# Side-chain changes in a minibinder against a Zeta toxin domain-containing protein

The surface covered by the binder was a largely hydrophobic stretch of a Zeta toxin domain-containing protein from Gammaproteobacteria, formed by several strands and neighbouring helices and edged by more polar loops. The binder had 66 residues and three helices. All structures and binding outcomes described here were predictions, with no experimental measurement behind them.

Target sequence: MTIYFLFGKTGSGKSYIGRLLEKLNIIHIDGDKHITPRMLDCLIEDEQMTPEMIDEFVNVLIDVIKTQQEKTPKQSFVVSQAMYLDKHRLKLLNAIPELKFVMIDIAPRLRESFITSRFQNKESKISPRYANEMDKFFESPSHEIIRFENNQEADEILIEQIHEKMSALFNRVAKEELNSYVRLEFT

Starting binder sequence: MKKAEELYKKLYKLFKKVFGEDSDFLAIFLMILFDVLEKKNEEQMEEQLENAIKVVEEEEKKRKKQ

Binder helix 2 initially lay against target strand residues such as Y4 and V102 and against the target's loop residue F148. Helix 1 reached target H163, M166 and F170, while helix 3 ran along target L20, K23 and L24. Each mutant was made from, and compared with, the template, meaning the best design up to that point. All changes were in the binder.

## Helix 2 and the target's strands and loops

With Y8->F and D24->L, computed binding went down. In helix 1, F8 still lay against target H163, M166 and F170 but lacked the tyrosine's hydrogen bond to H163. Near the start of helix 2, L24 removed a negative charge from beside target D155 and added contact with target I106. The lost hydrogen bond may have outweighed that relief, or leucine may have suited this partly polar site poorly.

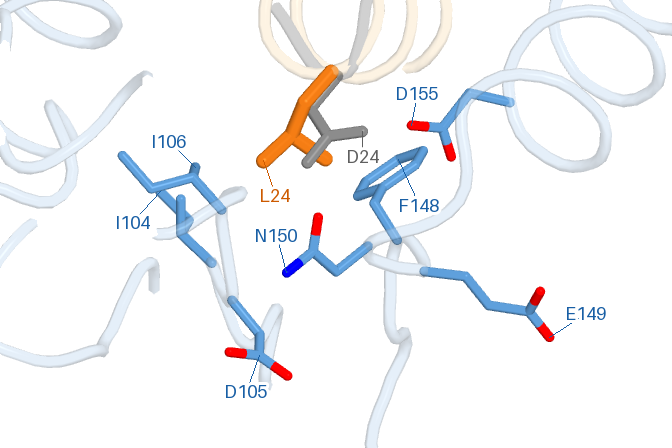
D24->L near target I106, F148 and D155, with the old side chain in gray, the new one in orange and target residues in blue. Each close-up shows one of several predicted models, with close polar atoms joined by dashes; a bond that most other predictions lack is treated as absent in the text.

F25->A with L30->P, both in helix 2, also lowered computed binding. The F25 ring had covered target G13, Y16, I17 and F114, whereas alanine only grazed target L20. P30 kept the contact with target I162, but proline lacks a backbone amide hydrogen and tends to disrupt a helix. Either lost packing or helix strain could have been responsible.

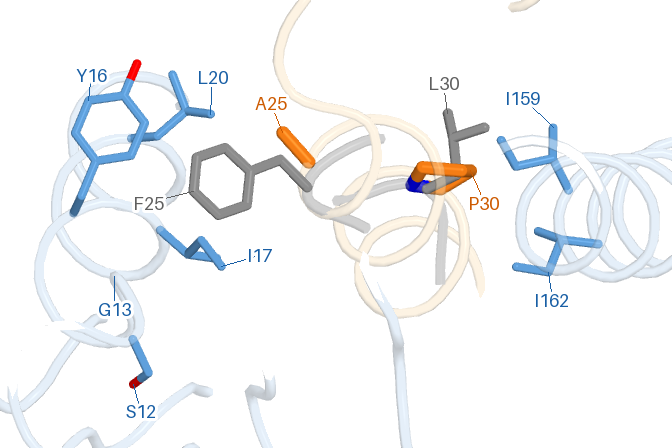
F25->A and L30->P with target G13, Y16, I17, L20 and I162.

Computed binding went up with D24->S and K39->E, and this mutant became the template. Serine removed the like-charge pairing with target D155 and formed hydrogen bonds to that residue and to the backbone of target N150. In the loop after helix 2, where lysine had hardly reached the target, E39 met target Q75 and hydrogen-bonded to target S76. Both changes plausibly suited their polar surroundings, but their contributions were not separated.

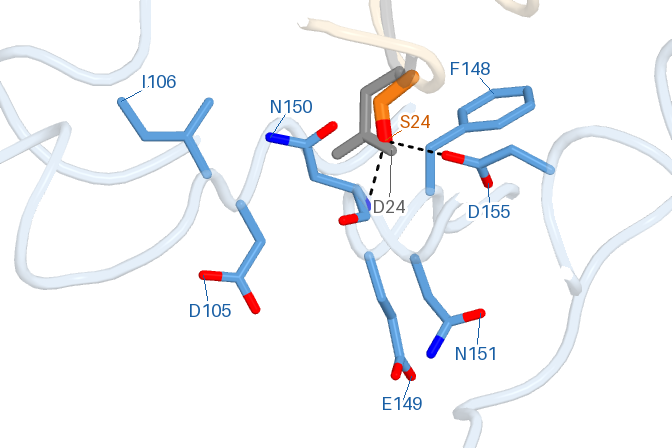
D24->S beside target F148, N150 and D155.

The mutant carrying M31->L and V55->I had lower computed binding. M31, in the middle of helix 2, had spanned target Y4, I146 and F148, and the shorter, branched leucine no longer reached F148. In helix 3, I55 kept valine's contacts with target K23 and L24. This suggested, without proving, that methionine's reach mattered.

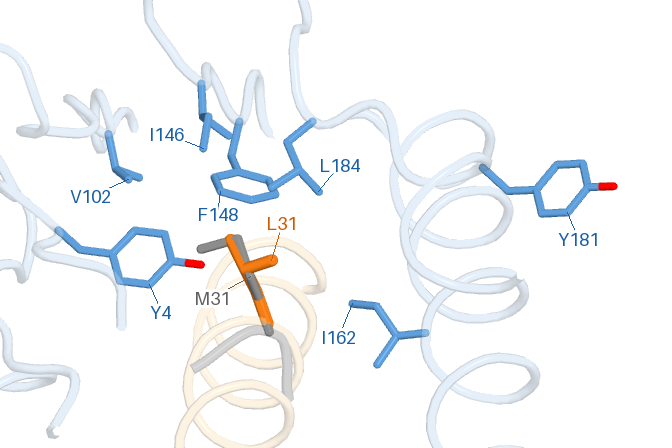
M31->L among target Y4, I146 and F148.

D22->A with S24->P left computed binding about the same, and the template was kept. Binder loop residue 22 had only marginal contact in either form. P24 gave up serine's hydrogen bonds to target N150 and D155, while binder F25 and I28 regained packing against target G13 and V102, respectively. Those hydrogen bonds therefore appeared dispensable or replaceable.

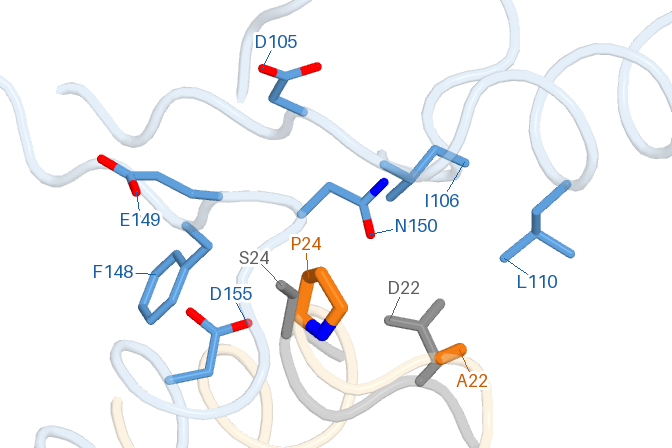
S24->P and D22->A near target L110, F148, N150 and D155.

After S23->G and D35->Y, at opposite ends of helix 2, computed binding went down. Glycine, which also favors helices poorly, lost serine's hydrogen bond to target D155. Y35 rested against target Y4 and F186 but gave up aspartate's hydrogen bonds to target T2 and Y4. The added aromatic contact apparently did not make up for these losses.

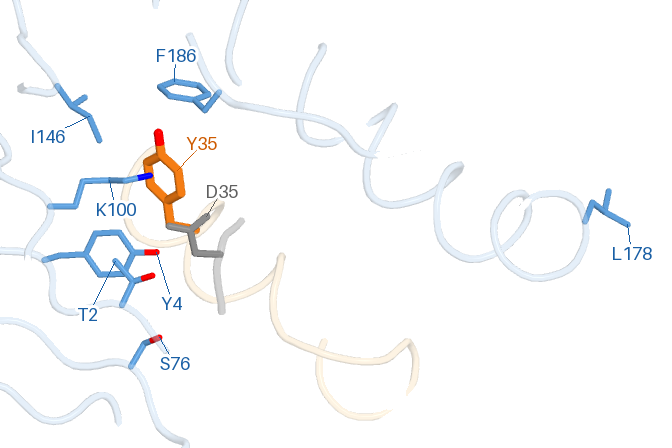
D35->Y with target T2, Y4 and F186.

## The end of helix 2 and its adjoining loop

The single change E39->L raised computed binding and was carried forward. This loop residue left target Q75 and S76 for a nonpolar contact with target L169, and the binder shifted on the target. In helix 1, V18 gained contact with target Y16 and F19 with target F114, while Y8 moved from target H163 to I162. The gain belonged to this change, although it may have arisen through the repositioning as much as through leucine's own contact.

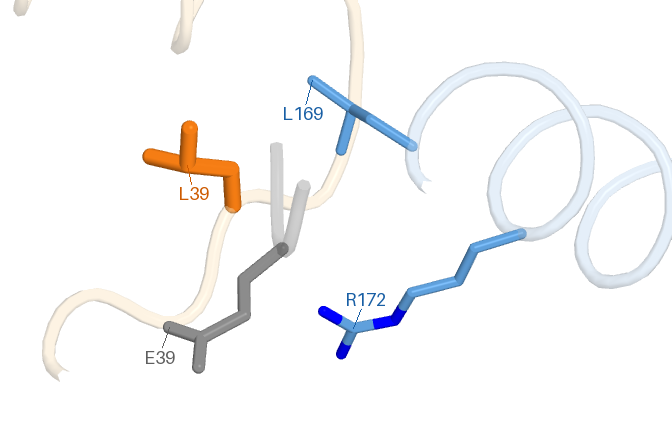
E39->L near target L169 and R172, with the old binder laid onto the new pose.

K40->M, in the same loop, sent computed binding down. Lysine had brushed target L169 and V173, whereas methionine found no lasting partner. The binder moved again, restoring the hydrogen bond from its Y8 to target H163 and losing the new V18 and F19 contacts. The loop thus seemed to influence how helix 1 was seated.

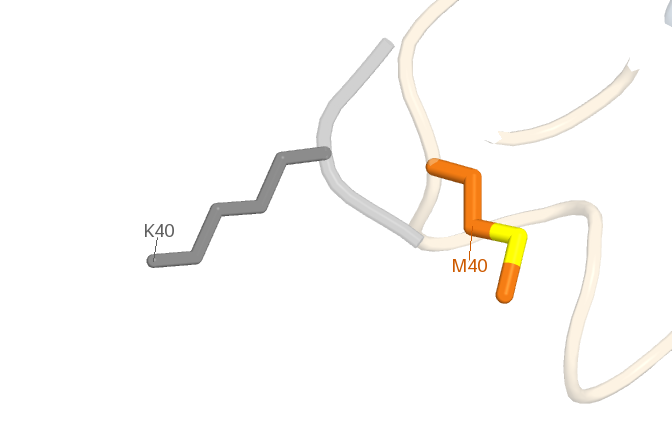
K40->M with the old binder laid onto the new pose and no target residue close enough to be drawn.

For L33->F with N41->D, computed binding fell sharply. L33 in helix 2 had rested on target L24, but the larger phenylalanine only skimmed target M166. Binder loop residue 41 lost its faint contact with target V173. The pose shifted and the V18 and F19 contacts were again lost, a rearrangement that either change could have caused.

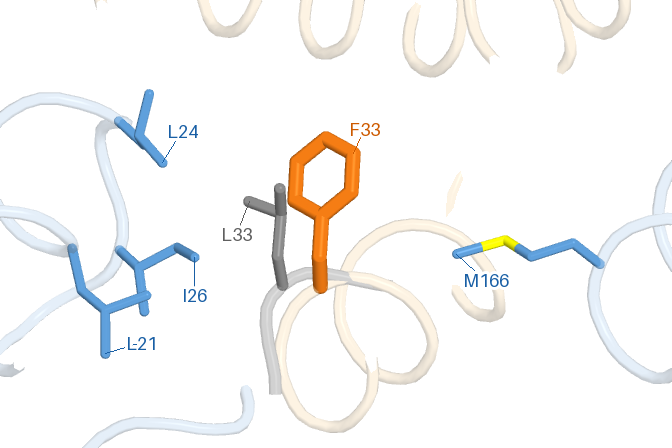
L33->F among target L21, L24, I26 and M166.

## The target helix from Y16 to L24 and its surroundings

A4->L with F25->Y took computed binding up, and both changes entered the template. Y25 kept the ring's packing against target I17 and I104, lost that against I106, and added hydrogen bonds to the backbone of target S12 and D105. L4, in helix 1, had no persistent target contact. The tyrosine hydroxyl, able to pair with loop backbone beside a hydrophobic patch, was the likelier cause, though it was not tested alone.

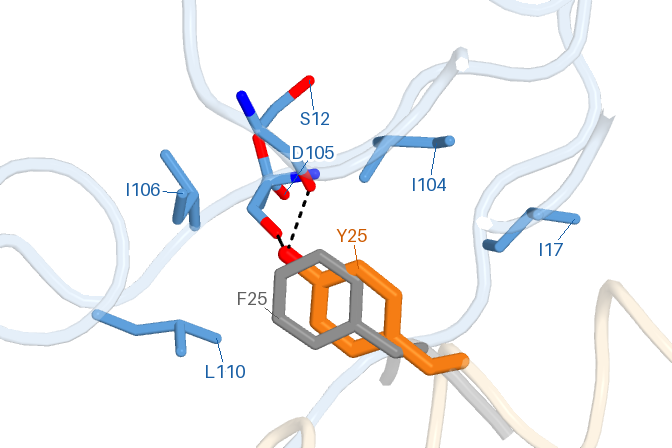
F25->Y with target S12, I17, I104 and D105.

A large drop in computed binding followed F15->Y and A27->Q. Binder residue 15, in helix 1, lost its contact with target L20. In helix 2, Q27 stayed against target F148 and also reached L158, while helix 3 lost a salt bridge to target R19 and a hydrogen bond to target Y16. Both changes put larger, more polar groups at nonpolar contacts, which may have disturbed the fit.

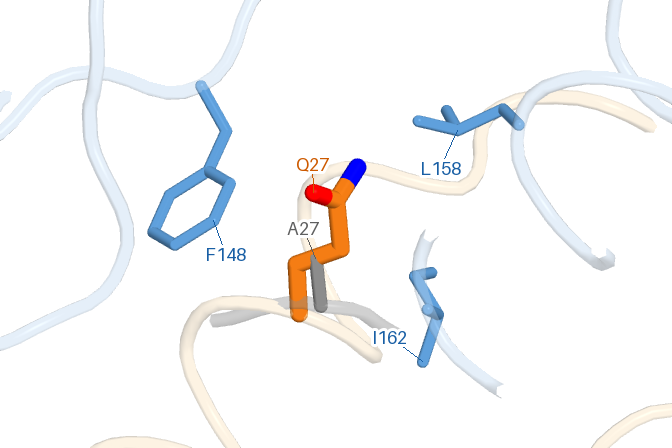
A27->Q near target F148, L158 and I162.

Computed binding went far down with L30->D and E59->S. This mutant could not be placed reliably on the target, so its contacts were unknown. In the template, L30 lay against target M166, and E59 in helix 3 formed salt bridges with target R19 and K23. A charge in a hydrophobic contact and the removal of those salt bridges were both plausible costs.

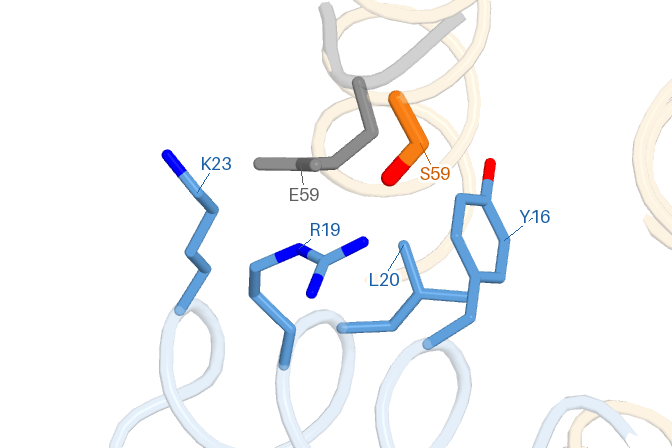
E59->S beside target Y16, R19, L20 and K23, with the mutant laid onto the template's pose.

L30->Y with E60->D likewise brought computed binding down steeply. Y30 met target I162 in place of M166, and the shorter D60 in helix 3 lost glutamate's hydrogen bond to target Y16. The binder shifted, perhaps to accommodate the ring, and its V18 and F19 parted from target Y16 and F114.

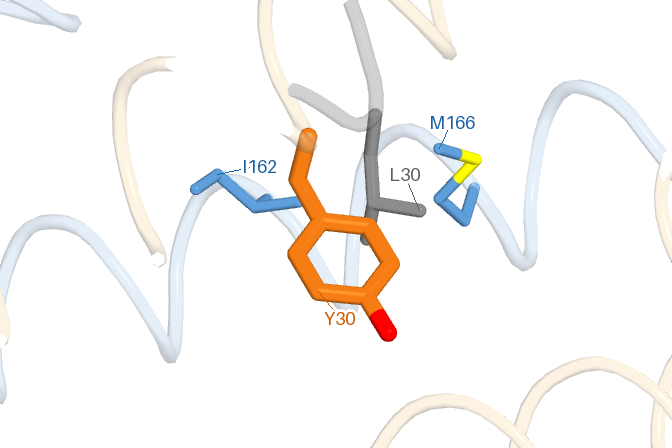
L30->Y with target I162 and M166.

When F29->M was paired with E60->Y, computed binding went down. F29 in helix 2 had bridged target L20, L21 and L24, but methionine missed L24. Y60 lost the hydrogen bond to target Y16 and found no stable replacement. New packing elsewhere, including binder A52 against target L24, apparently did not compensate.

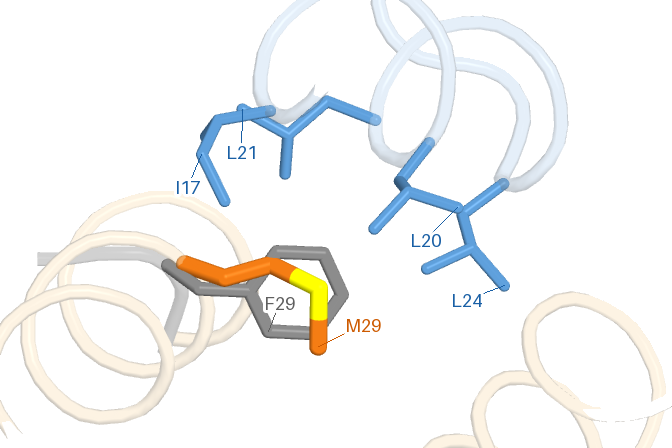
F29->M against target L20, L21 and L24.

L33->E with Q66->H lowered computed binding by a wide margin. The contacts did little to explain this: E33 still lay against target L24, and the binder's terminal residue remained marginal near target E123. A likely cost was the removal of water from a carboxylate placed against leucine.

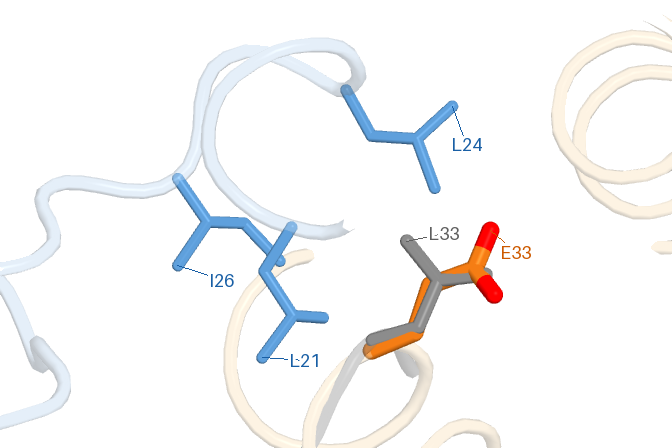
L33->E beside target L21, L24 and I26.

With Y8->F and V55->F, computed binding went down markedly. Y8 had only grazed target H163 in this template, and F8 settled against target I162. F55 kept target K23 and L24 but lost L20, and nearby binder E59 lost both its packing against target L20 and its salt bridge to target R19. The bulky ring may have pushed helix 3 out of place, although Y8->F was never tested alone.

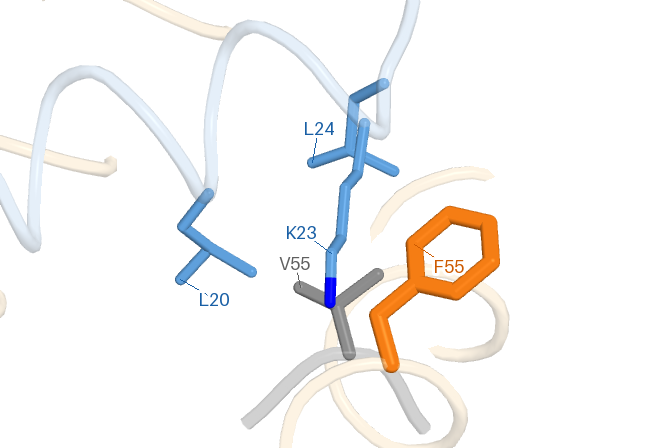
V55->F with target L20, K23 and L24.

## The whole interface

The best design was the template produced by A4->L and F25->Y. It also carried D24->S and K39->L, the latter reached through glutamate. Its computed binding was far above that of the starting binder, and its interface was predicted with confidence.

Final binder sequence: MKKLEELYKKLYKLFKKVFGEDSSYLAIFLMILFDVLELKNEEQMEEQLENAIKVVEEEEKKRKKQ

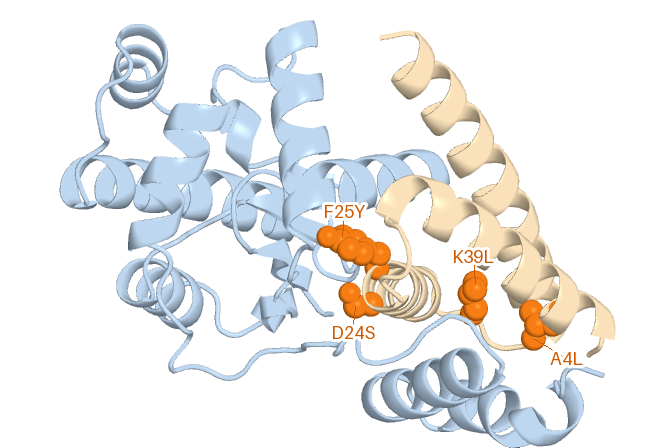
The final complex, with the target in pale blue, the binder in pale orange and side chains that differ from the start as orange spheres.

The predictions favored a hydrophobic helix 2 as the centre of the interface, although paired changes left most single-position preferences as inferences. Binder F29 and L33 suited the leucine patch around target L24, L30 suited target M166, and the long M31 spanned target Y4, I146 and F148. Binder position 25 favored an aromatic ring, preferably tyrosine with its bonds to the target backbone. Position 24 accepted small, uncharged serine or proline, and position 35 favored aspartate for hydrogen bonding to target Y4.

Around this centre, the predictions favored binder F15 and compact V55 against target L20, a small residue at 27, and glutamates at 59 and 60 facing target R19, K23 and Y16. Leucine at binder position 39 and lysine at 40 went with the preferred pose. The changes to avoid, judged by computed binding, were acidic or aromatic residues at binder positions 30 and 33, proline in the middle of helix 2, added bulk at 55, added polarity at 15 and 27, and loss of the glutamates at 59 and 60.